The starting design is a nanobody against thioredoxin from Moritella, seated with CDR3 along the target's loops and a framework face lying alongside.

Target: MNKDIFNVTDASFAQDVLESDVPVVVEFWAEWCEPCKLTGLNLVEAAGEYAGKIKVAKLDIGDNVSTQNKFDVRGVPTLMLFKKGKVEATSVGAMSKMKIFSFIDSAI

Starting design: QVQLQESGGGLVQPGGSLRLSCAASGSTFVLDVMGWYRQAPGKQREQVATIFIDGTAGYADSVKGRFTISRDNAKNTVYLQMNSLKPEDTAVYYCNAYRRVSTRFDLVSWGQGTQVTVSS

Predicted structure:
């Protein structure tokens, strides 16, 4: 578990992401997905850099198939930025720290 | 379209064994990751085991030591050997597959499911 990043599930997604007062960046990931691990490490730095401005969460698609289907997440890793209950931006594939910062900056 | 078909499910007593198979058809490429999932009544679908094309496998804690995933790459077929079965293993078992595209893995397809029932 990465510090400053919280896990979300099918059961908690609405409350923790869709109803959030601040934008939430969600990484859709899988344990077997090696590129997901690098993206997750870079997200830890984003959580610190944007503290108070966004929240950063992870959703394991292995155990949360309903949410994966609801947002049509067909690839891992996928980052989605949620703002006021809506998807503001989506990026598919591994992301460097610099690309994550640009992704967040362009959507908030 | 790639189609996945599970087989080998059935009714078995606790402590028994079953072997599931999932054959992919319609694919012109080898599937990079194949996996088994299960969904018990009233529960969410959960990952059971995954296997890469090179044979590297991972398992959920609840099945480690009892289940073995394997694959035949020439046939695009994945297997799940289930030993020491327990009532909590009762579920519909699904297979899926992912293909690698650059820095990501894309879901190719899900199977239709096969019922496994463990009951005395």
């Amino acid at each position: 578990m990465n510090k400053d990043i919280f896990n979300v599930t099918d059961a908690s997604f609405a409350q923790d992401v869709l109803e959030s007062d601040v934008p939430v960046v969600v990484e859709f990931w899988a344990e077997w997905c090696e590129p997901c691990k690098l993206t997750g490490l870079n997200l830890v730095e984003a959580a610190g850099e944007y503290a108070g401005k966004i929240k950063v969460a992870k959703l394991d698609i292995g155990d949360n198939v309903s949410t994966q289907n609801k947002f049509d997440v067909r690839g891992v890793p996928t980052l989605m930025l949620f703002k006021k209950g809506k998807v503001e931006a989506t990026s598919v594939g591994a992301m460097s720290k610099m690309k994550i910062f640009s992704f967040i900056d362009s959507a908030i | 379209q790639v189609q996945l078909q599970e087989s080998g499910g059935g009714l078995v007593q606790p402590g028994g064994s079953l072997r599931l198979s999932c054959a992919a058809s319609g694919s012109t490429f080898v599937l990079d990751v194949m996996g088994w999932y299960r969904q018990a009544p009233g529960k969410q679908r959960e990952q059971v085991a995954t296997i890469f094309i090179d044979g590297t496998a991972g398992y959920a804690d609840s099945v480690k030591g009892r289940f073995t995933i394997s694959r035949d790459n020439a046939k695009n077929t994945v297997y799940l050997q289930m030993n020491s079965l327990k009532p909590e293993d009762t579920a519909v078992y699904y297979c899926n597959a992912y293909r690698r595209v650059s820095t990501r893995f894309d879901l190719v397809s899900w199977g239709q499911g096969t019922q496994v029932t463990v009951s005395s």

Nothing here is measured: the structures are modelled, and each effect on binding is a computed judgement of the modelled interface. Residues are numbered sequentially along each chain, not by an antibody scheme.

The binder's Val33, Thr50, Phe52, Tyr98 and Phe105 gather around target Trp32. In CDR3, Thr103, Phe105 and Leu107 form backbone hydrogen bonds with target Ala94, Val76 and Arg74, respectively. Framework residues Tyr37, Arg45, Gln47 and Trp110 meet the target at Gly62, Asp63 and Val65. All replacements are in the binder, and each mutant is built on and compared with the running best.

## Phe105→Thr

Phe105 in CDR3 rests against target Trp32, Cys33 and Pro35 and pairs its backbone with Val76. Threonine here brings a large predicted loss, and the starting design stays. The mutant cannot be placed reliably on the target, probably because a small polar side chain cannot fill the ring's hydrophobic site.

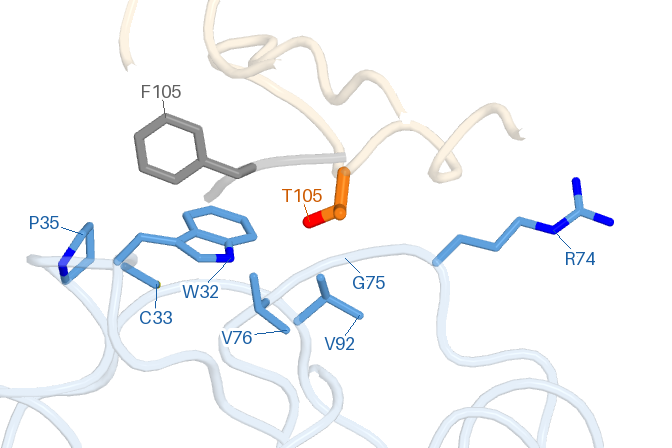
Phe105→Thr overlaid on the earlier pose, with the old side chain gray, the new one orange, and target residues including Trp32, Cys33 and Pro35 blue. In every panel, a dashed line is a polar contact in that particular model; the description keeps to bonds found in a majority of the models.

## Tyr98→Trp

Tyr98 in CDR3 contacts target Trp32 and Ile61 and hydrogen-bonds to Gln68. The replacement gives a predicted gain and becomes the running best. Trp98 drops the hydrogen bond but keeps both packing partners and reaches target Val76, suggesting that broader hydrophobic coverage is worth more here.

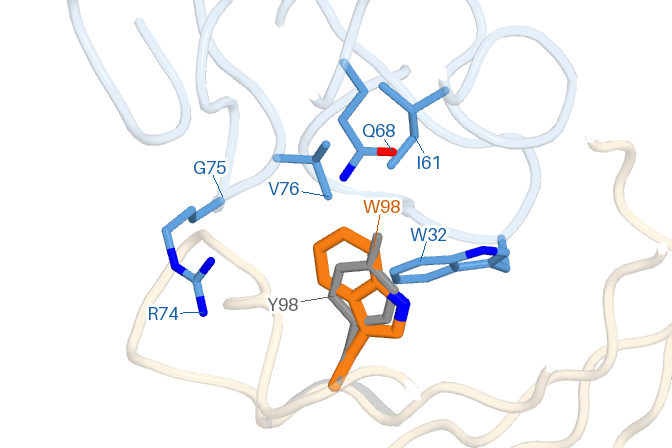
Tyr98→Trp with target Trp32, Ile61, Gln68 and Val76.

## Leu107→Trp

Leu107 in CDR3 lies against target Arg74, and their backbones share a hydrogen bond. Tryptophan causes a large predicted loss and is dropped. No dependable pose emerges; the double ring may be too bulky to let the backbones meet.

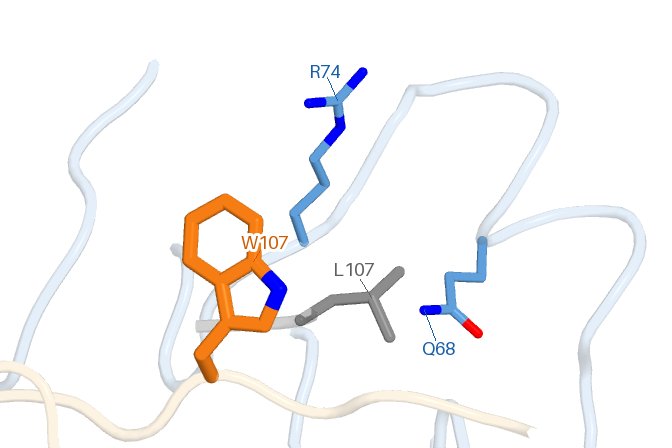
Leu107→Trp with target Gln68 and Arg74.

## Leu107→Phe

The same leucine beside target Arg74 becomes phenylalanine. Predicted binding is about unchanged, so leucine stays. Phe107 preserves the packing and backbone bond, while binder Trp98 picks up target Gly75 and binder Gln44 leaves target Asp10. A single ring apparently fits without adding much.

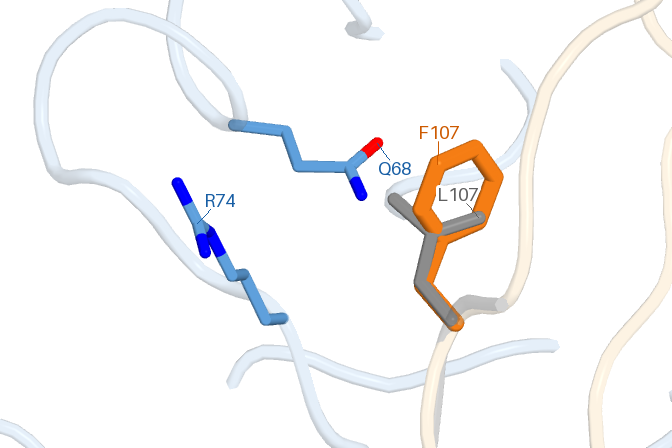
Leu107→Phe with target Gln68 and Arg74.

## Asp106→Tyr and Leu107→Val

In CDR3, Asp106 only grazes target Arg74 and Gly75, while Leu107 holds Arg74. Replacing both yields a predicted loss, and neither is kept. Tyr106 contacts target Gly75 and Val92, and Val107 retains leucine's interactions, but binder Gln44 and Gln47 lose target Asp10 and Gly62, respectively. The pair may shift the framework's seating, though neither replacement can be blamed alone.

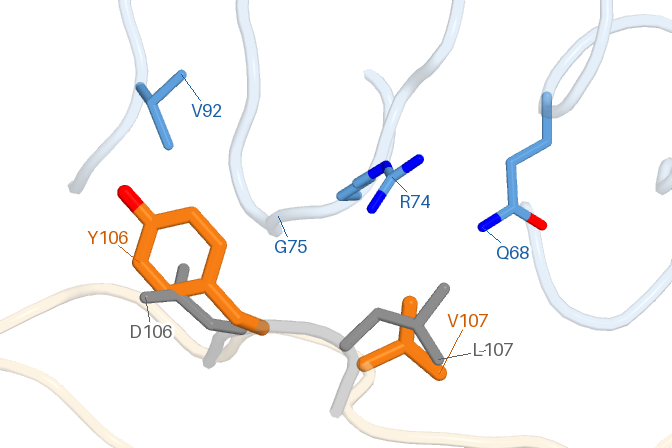
Asp106→Tyr and Leu107→Val with target Gln68, Arg74, Gly75 and Val92.

## Arg104→Lys and Val108→Met

In the running best, Arg104 of CDR3 leans on target Gly93, and Val108 has no consistent target partner. The result is a large predicted loss, and both replacements are discarded. Although the changes look chemically mild, no reliable pose remains to show which is responsible or why.

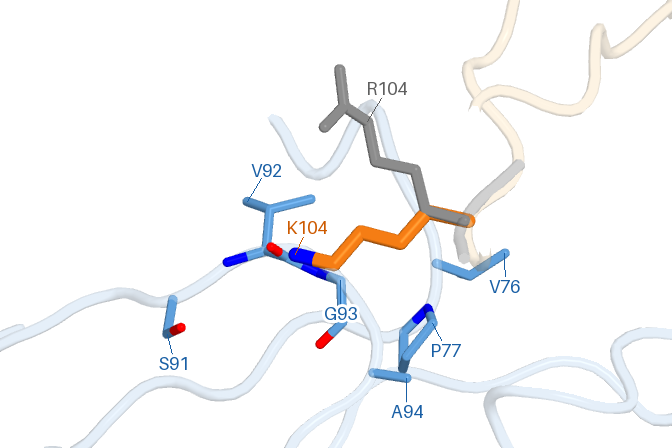
Arg104→Lys overlaid on the earlier pose, with target Val92, Gly93 and Ala94.

## Thr103→Asp

Thr103 in CDR3 touches target Ala94 and hydrogen-bonds to its backbone. Aspartate produces a predicted gain and is carried forward. Asp103 lies against target Gly93 as well as Ala94, bonding to the latter through its own backbone. With no salt bridge in sight, better seating of the loop is a likelier reason than charge.

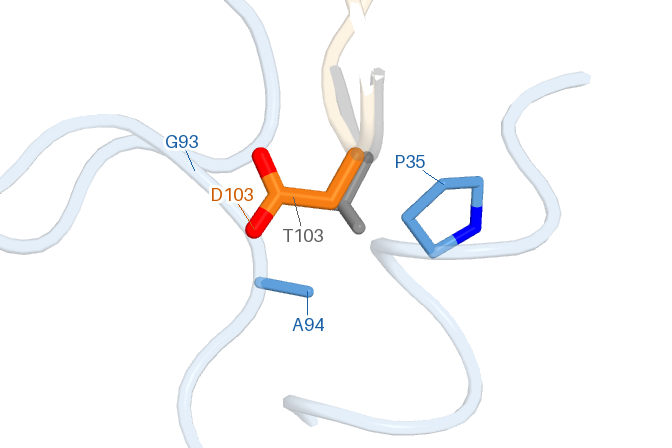
Thr103→Asp with target Pro35, Gly93 and Ala94.

## Arg104→Tyr

Arg104, still against target Gly93, becomes tyrosine. The prediction stays about level, and arginine is retained. Tyr104 spans target Val92 and Gly93, and binder Asp103 adds a hydrogen bond to the backbone of target Ala94, but these extra contacts bring no evident benefit.

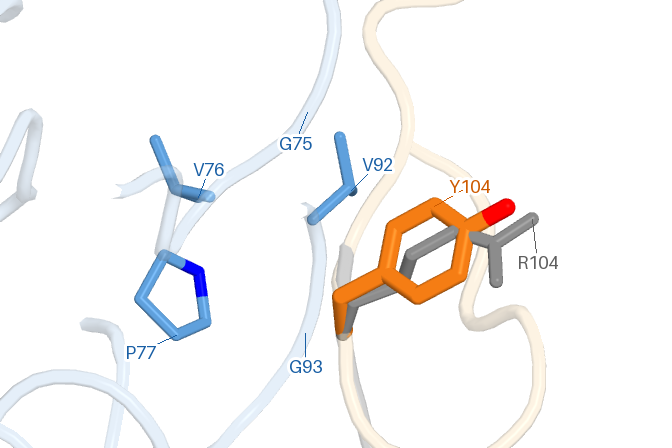
Arg104→Tyr with target Val76, Val92 and Gly93.

## Asp106→Gln

Asp106 brushes target Arg74 and Gly75. Glutamine makes little difference to predicted binding and is not adopted. It remains just as peripheral, although binder Gln47 gains a hydrogen bond to target Trp32. The negative charge at 106 seems dispensable.

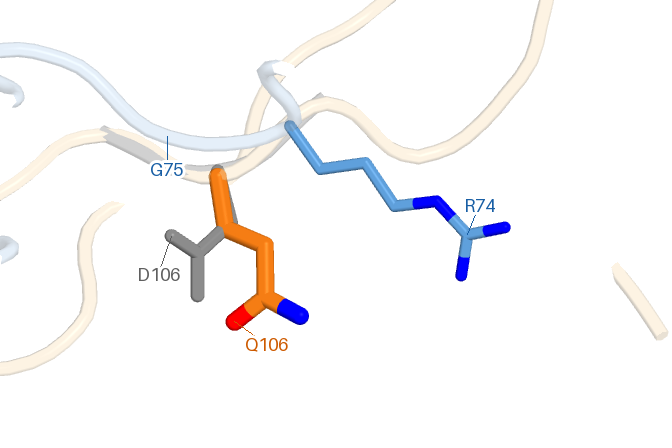
Asp106→Gln with target Arg74 and Gly75.

## Trp98→Val and Arg104→Phe

Trp98 covers target Trp32, Ile61 and Val76, and Arg104 meets target Gly93. This mutant suffers a large predicted loss, leaving the running best in place.

Val98 reaches only Trp32, while Phe104 spreads across target Gly75, Val76, Val92 and Gly93. Binder Tyr37 gains a hydrogen bond to target Trp32, and binder Asp103 meets target Pro35. However, binder Val33 loses Trp32, and Gln47 loses its packing with target Gly62 and its bond to Asp63. A cavity left by the tryptophan is a plausible cause, but the two effects are not separated.

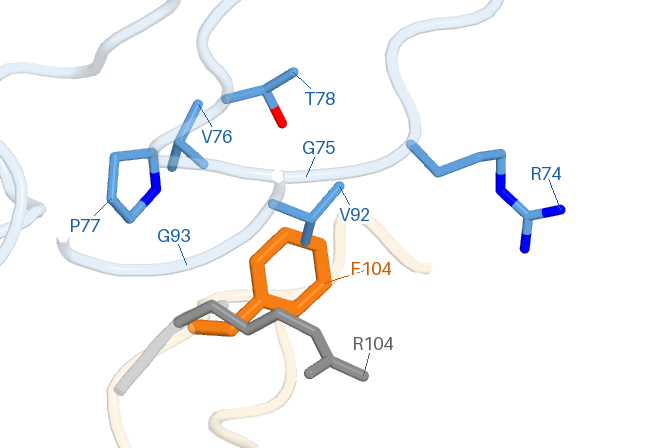
Arg104→Phe with target Gly75, Val76, Val92 and Gly93.

## Asp106→Glu

Asp106, at the fringe of target Arg74 and Gly75, is lengthened by one carbon. There is no appreciable predicted change, and aspartate stays. Glu106 still only skims those residues, though binder Asp103 adds a bond to the backbone of target Ala94. The extra reach apparently finds no partner.

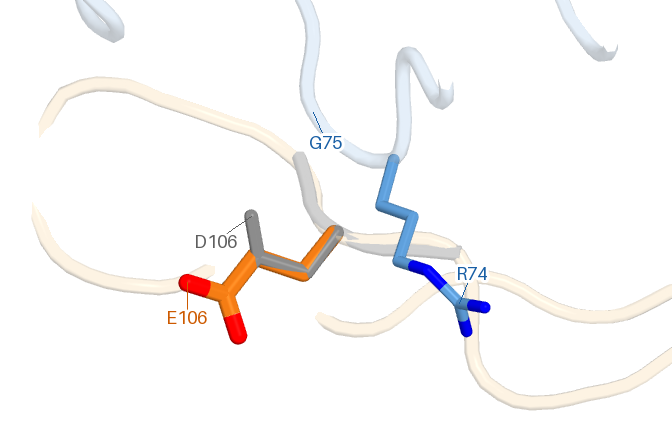
Asp106→Glu with target Arg74 and Gly75.

## Thr50→Arg and Asp103→Gly

Thr50 in CDR2 touches target Trp32, and Asp103 sits on target Gly93 and Ala94. Together the replacements give a predicted gain, and both enter the running best.

Arg50 keeps the Trp32 contact and forms a salt bridge with target Glu31. Gly103 gives up packing but preserves the backbone bond to Ala94, and binder Trp110 regains target Val65. The new charge pair is the most obvious explanation, although glycine's flexibility could contribute, and neither replacement is tested alone.

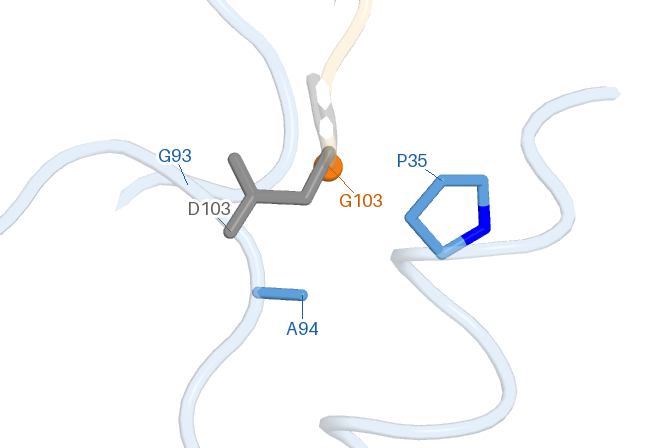
Asp103→Gly with target Pro35, Gly93 and Ala94.

## Phe52→Gln

Phe52 in CDR2 flanks target Trp32. With glutamine, predicted binding holds roughly steady, so phenylalanine remains. Gln52 still contacts Trp32, suggesting that a ring is optional here. Binder Trp98 and Arg100 gain contacts with target Gly75 and Pro35, respectively, while target Gly62 loses its packing with binder Tyr37 and its backbone bond with binder Gln47.

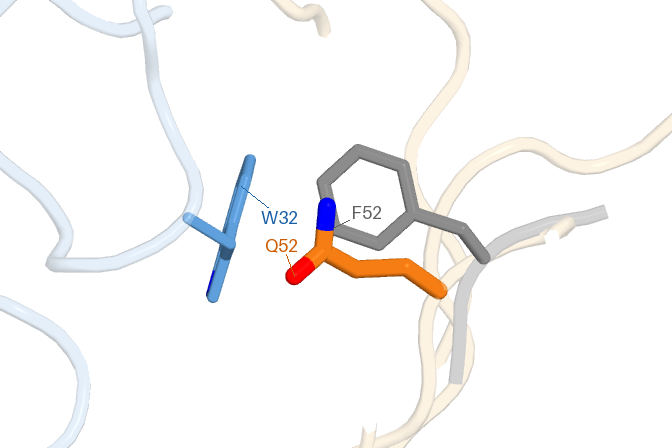
Phe52→Gln with target Trp32.

## Arg100→Tyr

Arg100 in CDR3 makes only glancing contact with target Pro35. The replacement is about neutral in the prediction and is not kept. Tyr100 engages Pro35 no more closely, so this position probably contributes little.

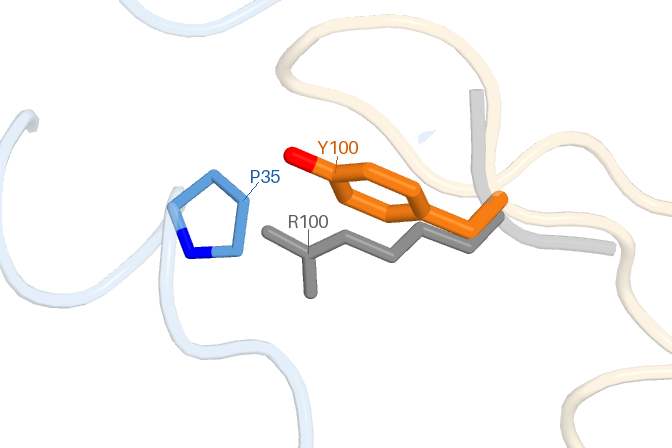
Arg100→Tyr with target Pro35.

## Arg50→Glu

Arg50 pairs with target Glu31 and lies against Trp32. A large predicted loss follows the charge reversal, and arginine stays. The complex can no longer be modelled with confidence. Trading a salt bridge for repulsion between two acids is the likely reason.

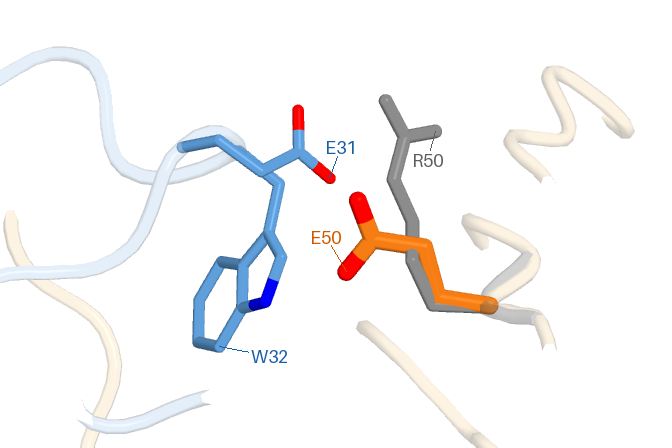
Arg50→Glu overlaid on the earlier pose, with target Glu31 and Trp32.

## Val33→Ser

Val33 in CDR1 presses against target Trp32. Serine leads to a predicted loss and is set aside. It hardly reaches Trp32, and although binder Trp98 gains target Gly75, binder Arg50 loses its salt bridge and Gln47 its backbone bond to target Gly62. Valine's nonpolar bulk may steady the surrounding interface.

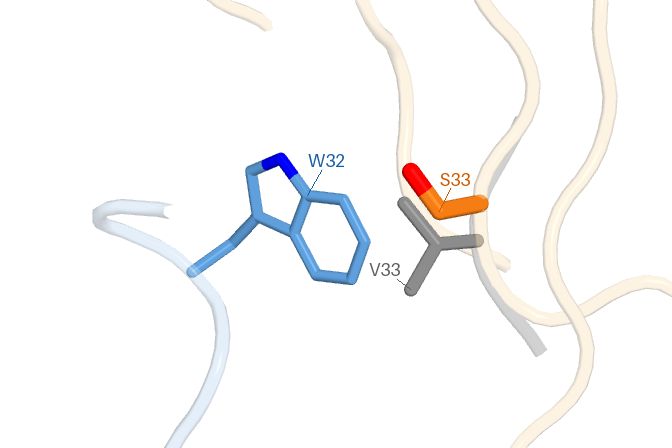
Val33→Ser with target Trp32.

## Leu107→Glu

Leu107 meets target Arg74 through packing and a backbone bond. Glutamate registers a predicted loss, so leucine is kept. Glu107 preserves both interactions and adds a salt bridge to Arg74 and a hydrogen bond to target Gln68, while binder Trp98 gains target Gly75. These contacts do not explain the loss; stripping water from the acid may cost more than they return.

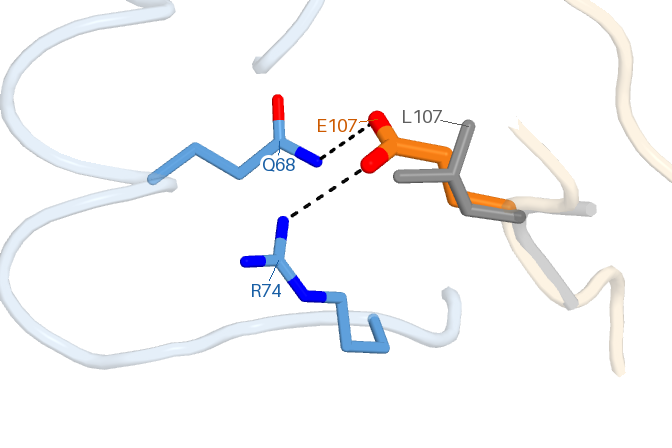
Leu107→Glu with target Gln68 and Arg74.

## The final design and what the target favors

The overall best carries Thr50→Arg, Tyr98→Trp and Thr103→Gly, the last by way of aspartate. It shows a large predicted gain over the start and has a confidently modelled interface.

Final design: QVQLQESGGGLVQPGGSLRLSCAASGSTFVLDVMGWYRQAPGKQREQVARIFIDGTAGYADSVKGRFTISRDNAKNTVYLQMNSLKPEDTAVYYCNAWRRVSGRFDLVSWGQGTQVTVSS

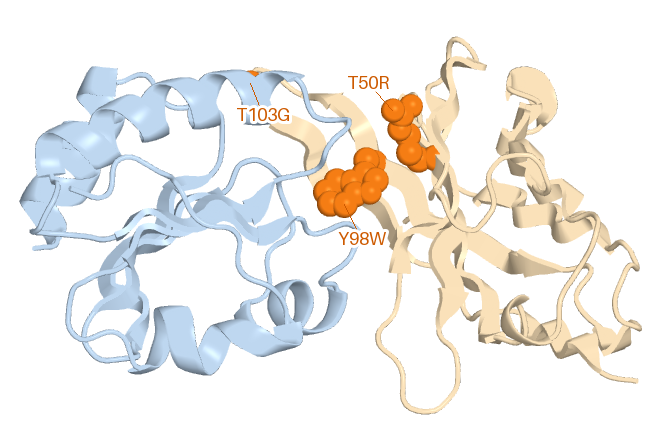
The final complex, with the target pale blue, the binder pale orange and the side chains that differ from the start as orange spheres.

The predictions favor a hydrophobic enclosure for target Trp32, built from large aromatics at binder positions 98 and 105 and a nonpolar valine at 33, with a positive side chain at 50 facing target Glu31. They also favor keeping the CDR3 backbone bonded to target Arg74, Val76 and Ala94, and the framework seated near target Gly62 and Val65. Binder position 107 suits leucine or phenylalanine, while 103 can do without a side chain, at least alongside Arg50. Positions 52, 100, 104 and 106 tolerate the single replacements tried.

The predictions argue against small polar residues at 33 and 105, an acid at 50, and tryptophan or glutamate at 107. They also disfavor Tyr106 with Val107, Lys104 with Met108, and Val98 with Phe104, each known only as a pair. Added contacts, even a salt bridge, do not by themselves ensure a predicted gain.